# A nanobody against a TetR family regulator

The target is a TetR family transcriptional regulator from Actinomycetota.

Target sequence: MRTPQQERSRATQQRLLDATVECLIEHGWSGTTTTLVAEKAGVSRGAQLHHYPTKAALVLAAVEHLAGRRAAEIRAEAASLPVRRLDRIVALLATAFTGPLYVAALEVWVAARTDPPLRAALVPLEARVGRELHRLAVDLLGADETQPGVRETVQATLDLLRGLGVANLLSDDGPRRRRILATWTANLATVLRPA

Starting nanobody, numbered sequentially like the target: EVQLLESGGGLVQPGGSLRLSCAASGRTDGIYRMAWFRQAPGKERELVSEIYGLGPIFYADSVKGRFTISRDNSKNTLYLQMNSLKPEDTAVYYCNARESHWWGPTTYWGQGTLVTVSS

Predicted complex (target, then binder):
Amino acid sequence: MRTPQQERSRATQQRLLDATVECLIEHGWSGTTTTLVAEKAGVSRGAQLHHYPTKAALVLAAVEHLAGRRAAEIRAEAASLPVRRLDRIVALLATAFTGPLYVAALEVWVAARTDPPLRAALVPLEARVGRELHRLAVDLLGADETQPGVRETVQATLDLLRGLGVANLLSDDGPRRRRILATWTANLATVLRPA
Amino acid sequence: EVQLLESGGGLVQPGGSLRLSCAASGRTDGIYRMAWFRQAPGKERELVSEIYGLGPIFYADSVKGRFTISRDNSKNTLYLQMNSLKPEDTAVYYCNARESHWWGPTTYWGQGTLVTVSS
């Protein structure tokens, strides 16, 4: 059971992480500073430094925290569906690759390409988040990965959704994406054995 | 914060058509799904149609083939084209949006627009 001081500390951490994502979306990686984040979060510089002493620590913690929250939200939404069909599950999984969290993750990923310390910290984060997202997809699709090709098909599904999310950033061609997803869902049905 | 404003409701004869609009304003970049719901007198609110940000569209069985949802992102407006209207389509129609904020999910509702289908 957490003490009142531990609860205030978690609340401060959460405010800092949420403000970080907002800054990344508004200002990009290069425009985000720990000072700006502390101001947006309504947190003192001392408290910010205590919890997350560097920009990289702050940003990576923010990305992982919010990715976990988004995964939990998708799982909850899937549980509330009146009819669970592959096309609805694919649509829900696709929401992981849209919106402010996705934009923030892309900004960090691109920045890491030319920032070796950031890249070294990001690689293990990406592995953890990737495993969680894969598990989410397996659970929601009802996939039996002991069957040949199923694991790779789940991986391919997530890669397709990620690519459609990138395409969506610059052009809004919903009908095209709908046709692609419908075709892919039919392929999924021939490979997957929903539980 | 997002505000939703519906319009286009009215009285129409069976077999007629109506087009509902829902204008979204405010901070809309986090919306990943928009939807139309309806509530007939004495019944629970039910999903009519929804459209996801990447494009997937879904319809309730009772309206498939008669209703078409669409979205104009340049105007931040959601539409519902309702054709071949039946008396059982009589309801208050609500616009709905779901957003993933960095502090958690938020759902927004409009105030509703009345559709009456009667002779």

All structures and binding effects here, however plausible, are computed rather than measured.

## CDR2 and its neighboring loops

The starting nanobody serves as the parent for L54P/G104R/P105L. Its L54, in CDR2, rests against target A94, T98, L164 and N168, with a backbone hydrogen bond to R177. In CDR3, G104 grazes target R69 and E73, and P105 lies against E73. In summary, the prediction is a large setback. No reliable pose emerges, possibly because proline shortens the side chain and constrains the backbone at 54.

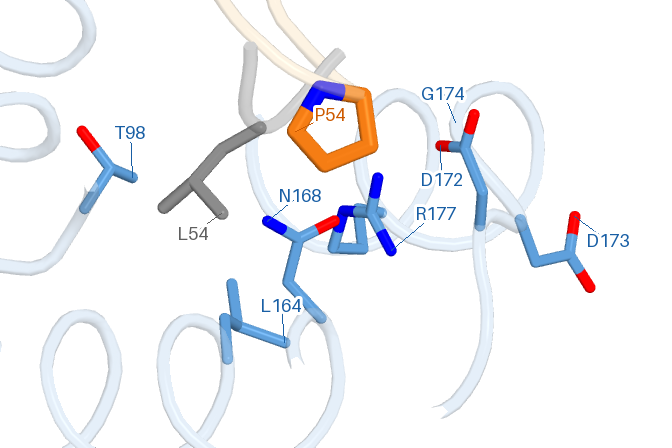
L54P overlaid on the parent's pose near target T98, L164, N168 and R177, with the old side chain gray, the new one orange and target residues blue. The close-ups each come from a single predicted structure, whose polar contacts are dashed; the description keeps to bonds found in a majority of the models.

Y32D/G53D/I57E introduces three acids. Y32, in CDR1, contacts target R70 and T95 and hydrogen-bonds to E77, while the G53 backbone bonds to target R177 and I57 leans on R178. The model indicates severely impaired binding, with no settled pose. Nearby arginines may not compensate for lost packing.

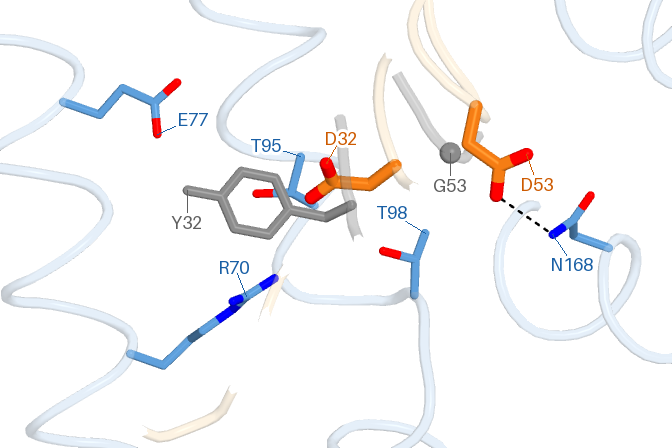
Y32D and G53D with target R70, E77, T95, T98 and N168.

F58N/W103G removes two rings: F58 in CDR2 covers target D87, R88 and A91, whereas W103 only brushes target R69. With these mutations, the modelled complex seems far more loosely bound and its geometry is uncertain. F58, having more contact to lose, is the likelier cause.

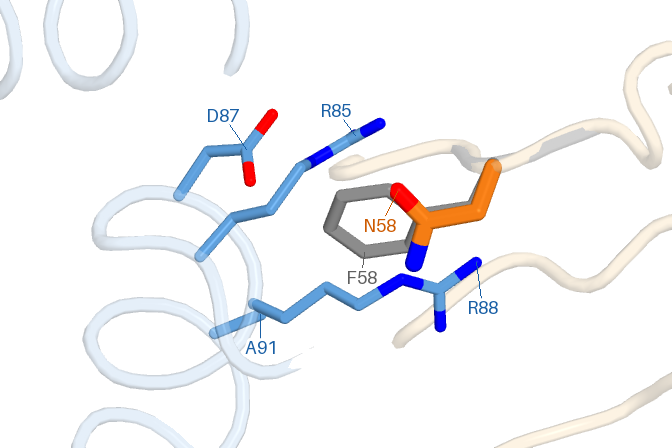
F58N overlaid on the parent's pose near target R85, D87, R88 and A91.

## The tip of CDR3

In W102L/P105T, the outgoing tryptophan lies against target D18, V21, E22 and L66 and bonds through its backbone to R69. The proline touches target E73. This form is predicted to grip the target more tightly, and it becomes the parent. L102 nestles against target L17, D18, H65 and L66, with backbone bonds to H65 and R69. T105 gains a backbone bond to target E73, binder S100 and H101 bond to R69, and W103 reaches Q14. A smaller hydrophobe and the backbone NH that proline lacks may together let the loop seat better.

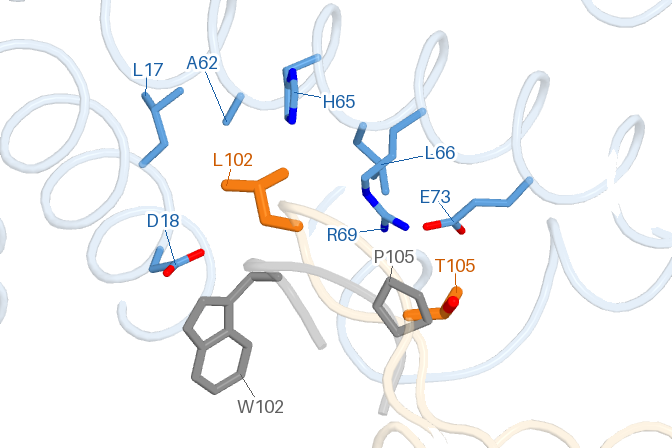
W102L and P105T with target L17, D18, H65, L66, R69 and E73.

E50P/F58Y/L102W restores that tryptophan, adds a hydroxyl to the ring over target R88 and A91, and removes the salt bridge from E50 in CDR2 to R88. The variant behaves in the model as a badly compromised binder, without a dependable pose. The starting design docks with W102, so suspicion falls more on the other two mutations.

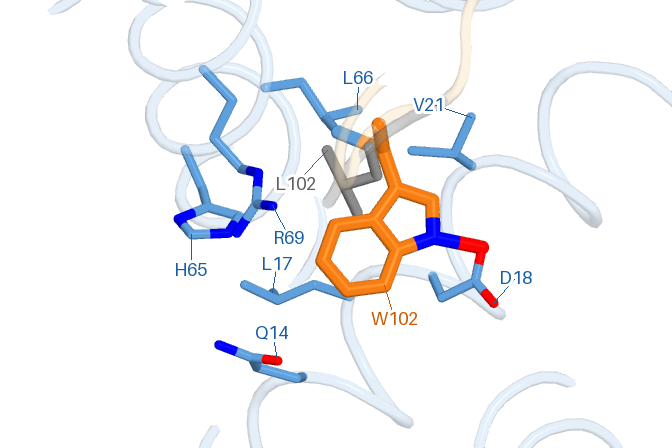
L102W with target L17, D18, V21, H65, L66 and R69.

## Aromatic side chains in CDR1 and CDR2

D29S/F58N alters D29, which rests on target P100, and again replaces the ring covering target D87, R88 and A91. The predicted effect on binding is strongly detrimental. S29 scarcely reaches the target, and T105 loses its backbone bond to target E73. N58 still touches target R88 and hydrogen-bonds to R85, but this probably cannot replace a broad aromatic face.

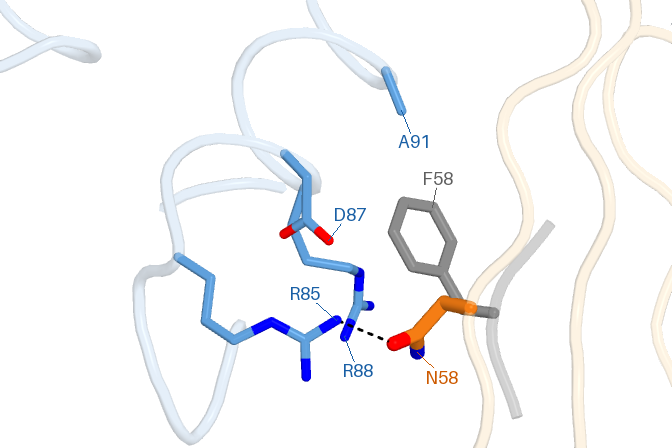
F58N with target R85, D87, R88 and A91.

Y52S/H101E changes a CDR2 tyrosine lying across target A91, L92 and T95, and the histidine whose backbone bonds to target R69. The computed result amounts to a major setback, with no credible pose. Serine is presumably too small and polar to cover this largely nonpolar patch.

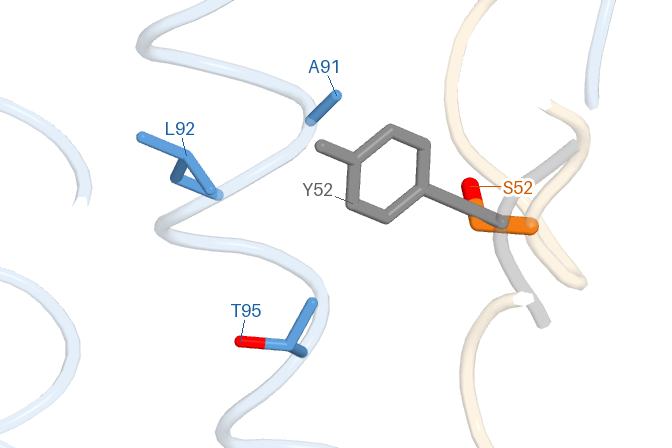
Y52S overlaid on the parent's pose near target A91, L92 and T95.

In Y32S/G55Y, the tyrosine being replaced touches target T95 and hydrogen-bonds to E77, and the glycine backbone bonds to target R178. Model output shows greatly impaired binding, and the nanobody cannot be placed reliably. Serine may fall short of E77, while a ring at 55 may crowd the CDR2 turn.

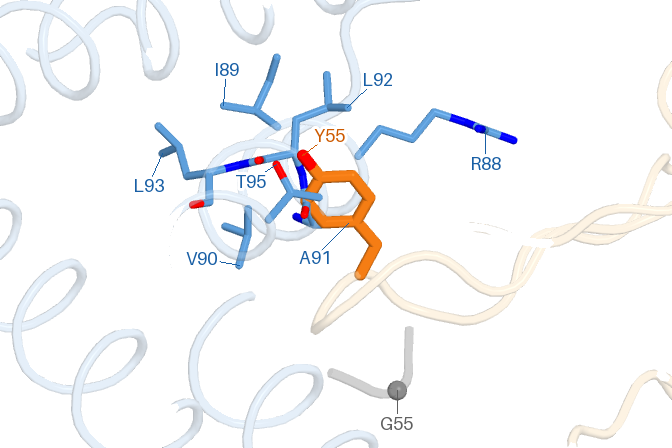
G55Y overlaid on the parent's pose near target R88, A91, L92 and T95.

Y32M/L102A replaces the same tyrosine and trims the leucine seated against target L17, D18, H65 and L66. With this pair, the predicted complex seems much looser. M32 keeps target T95 but loses E77. A102 touches target V21 and retains its backbone bond to R69, but binder S100 and H101 lose their bonds to R69, and W103 its bond to D18. Both loops seem to lose anchorage.

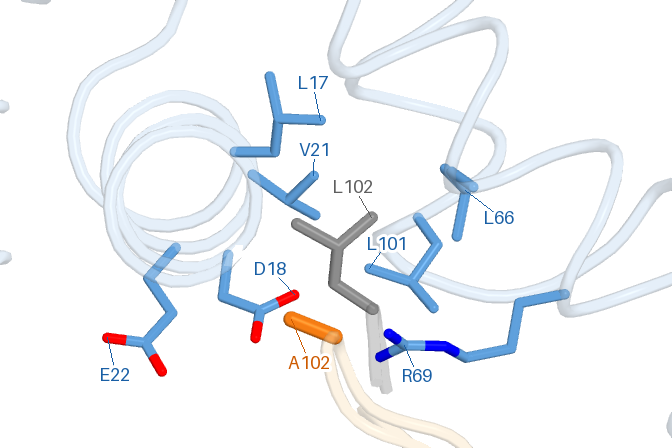
L102A with target L17, D18, V21, L66 and R69.

## CDR3 and the helices it meets

I51R/L102K puts positive charges at I51, a CDR2 residue that just grazes target R178, and at the leucine against target L17 and L66. This form is expected to grip far less tightly, and no clear pose is found. Repulsion from target R178 and R69 could contribute.

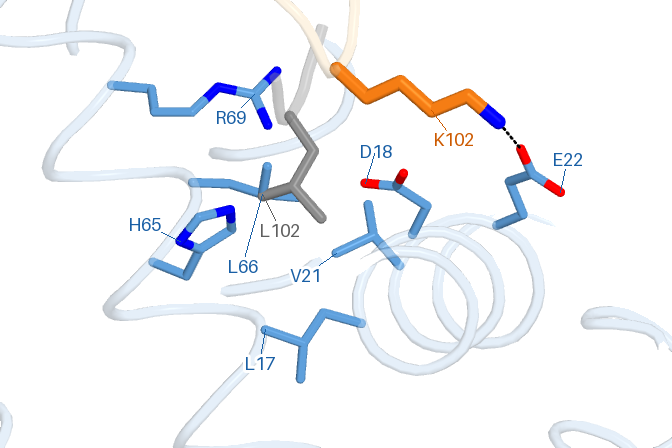
L102K with target L17, D18, H65, L66 and R69.

F58N/W103G recurs in the current parent, where F58 still covers target D87, R88 and A91, but W103 now lies along Q14, L17, D18 and H65 and hydrogen-bonds to D18. The variant behaves as a severely compromised binder in the prediction, again without a trustworthy pose. Every variant with N58 fares poorly, which implicates the lost phenylalanine without isolating it.

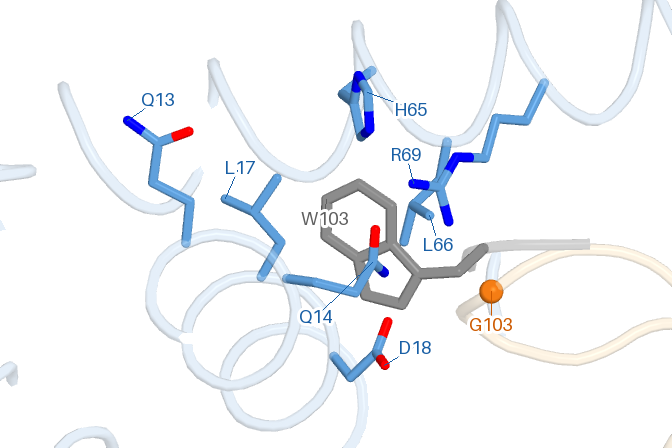
W103G with target Q14, L17, D18 and H65.

G30I/R98W enlarges a CDR1 glycine that skims target P100 and replaces the CDR3 arginine paired with target E77. The computed effect is highly detrimental, leaving the pose unresolved. Tryptophan cannot form that salt bridge, and either bulky residue might distort its loop.

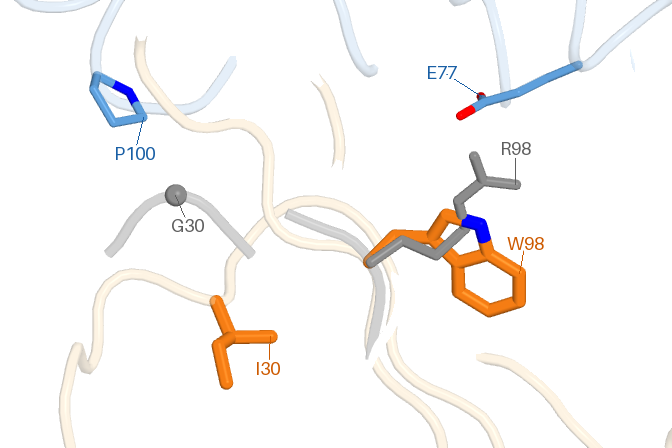
G30I and R98W with target E77 and P100.

R98K/S100E/L102N changes the same arginine, the serine bonded to target R69 and R70, and the leucine against target L17 and L66. In short, a large setback is predicted. K98 preserves the salt bridge, but E100 merely rests on target R70, N102 makes only glancing contacts, and H101 loses its bond to target R69. The damage therefore seems to lie toward the loop's tip.

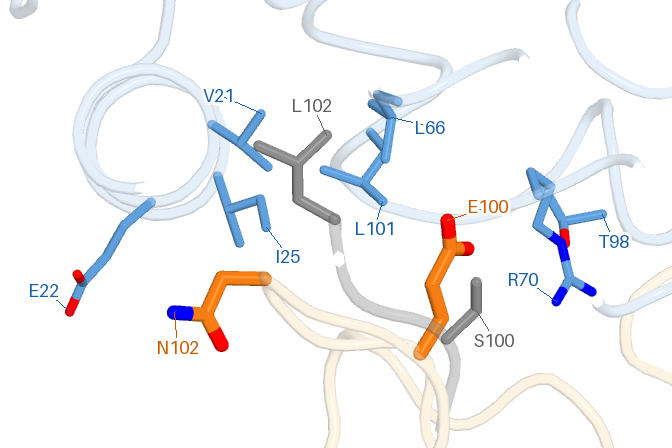
S100E and L102N with target V21, E22, L66 and R70.

## The CDR2 turn

P56I/G104K replaces a proline set against target A91 and L181 and a glycine whose backbone now bonds to target R69. The model reports impaired binding, though less severely than for the preceding variant. I56 keeps both contacts, K104 hardly touches the target, and W103 moves onto target R69. Binder S100 and H101 lose their bonds to R69, and Y52 leaves target T95, suggesting that both loops shift.

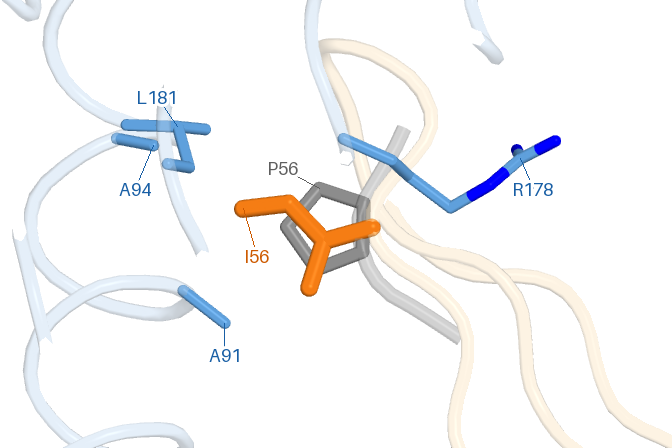
P56I with target A91, A94, R178 and L181.

E50G/G55N removes the acid paired with target R88 and adds a side chain where the backbone bonds to target R178. With these mutations, the computed complex seems far weaker and has no well-defined pose. The lost salt bridge, a disturbed turn or both could be responsible.

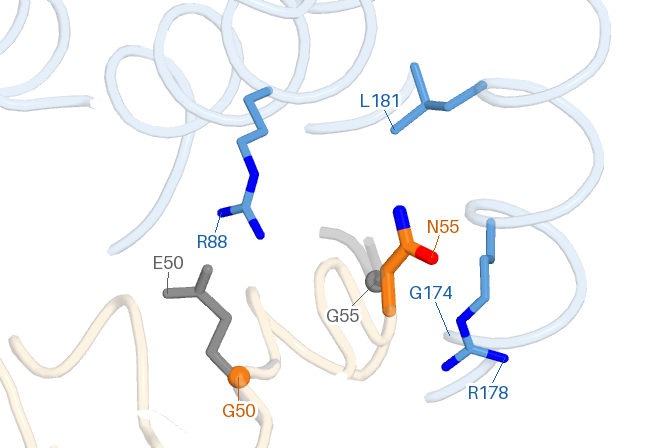
E50G and G55N overlaid on the parent's pose near target R88, G174, R178 and L181.

## CDR1 together with CDR3

G30S/W103G/G104R changes the glycine skimming target P100, the tryptophan along target Q14, L17, D18 and H65, and the glycine bonded to target R69. This form is predicted to grip more tightly and becomes the parent. S30 takes over from D29 against target P100. G103 makes little contact, and R104 bonds through its backbone to target E73 while sitting near the like-charged R69. Binder S100 and H101 lose their bonds to R69, so the contacts do not readily explain the gain. Still, W103G and G104R, both seen earlier in poor variants, are evidently acceptable in this combination.

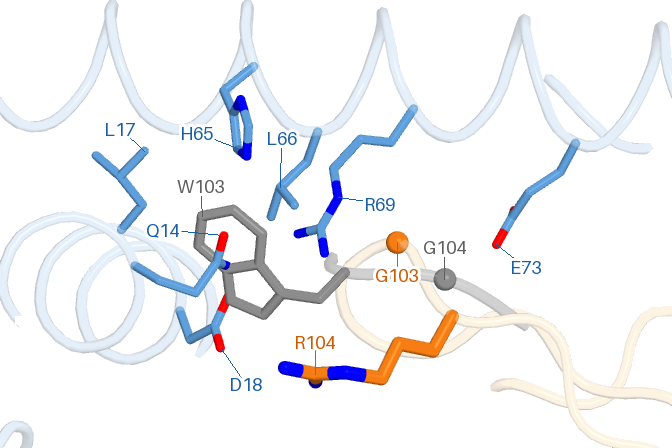
W103G and G104R with target D18, H65, L66, R69 and E73.

D29I/Y32D replaces an aspartate now only brushing target G99 and P100, and the tyrosine that spans target R70, E77 and T95. The variant is modelled as a much poorer binder. I29 contacts target P100 in place of S30. D32 forms a salt bridge with target R70, and S100 trades packing on R70 for a hydrogen bond. These gains probably fail to offset the tyrosine's lost packing and bond to E77.

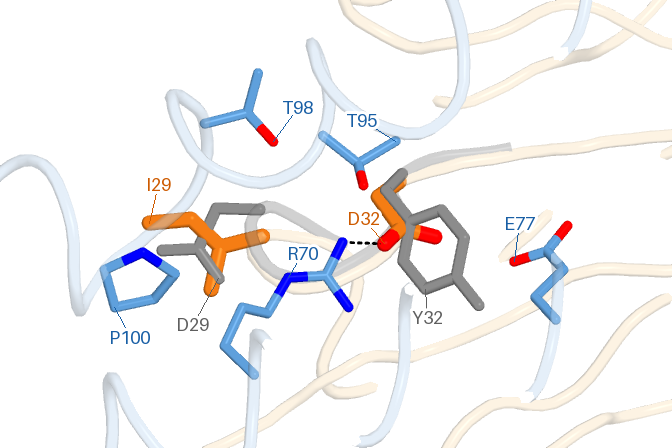
D29I and Y32D with target R70, E77, T95 and P100.

## What the target asks of a binder

The best design carries G30S/W102L/W103G/G104R/P105T. It has a confidently modelled interface and is predicted to bind far better than the starting nanobody.

Final sequence: EVQLLESGGGLVQPGGSLRLSCAASGRTDSIYRMAWFRQAPGKERELVSEIYGLGPIFYADSVKGRFTISRDNSKNTLYLQMNSLKPEDTAVYYCNARESHLGRTTTYWGQGTLVTVSS

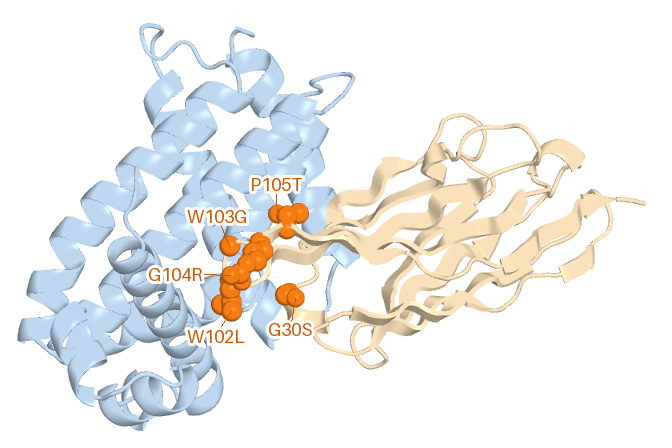
The final complex, with the target pale blue, the binder pale orange and side chains that differ from the start as orange spheres.

Because every variant combines mutations, preferences at single positions are inferences. The predictions favor aromatic binder residues at three sites: Y32 against target T95 and E77, Y52 over A91 and L92, and F58 over R88 and A91. They also favor an intact CDR2 turn, with leucine at 54 against target A94 and L164, glycine at 55 and proline at 56. An acid at 50 pairs with target R88, and a base at 98 with target E77.

CDR3 appears more adaptable. The favored arrangement has a medium-sized hydrophobe at 102 near target D18 and V21, a small polar residue at 100, and backbone groups at 104 and 105 bonded to target E73. The predictions argue against shrinking the three aromatic anchors, removing either salt bridge, making position 102 tiny or polar, and trading broad packing for a single polar contact.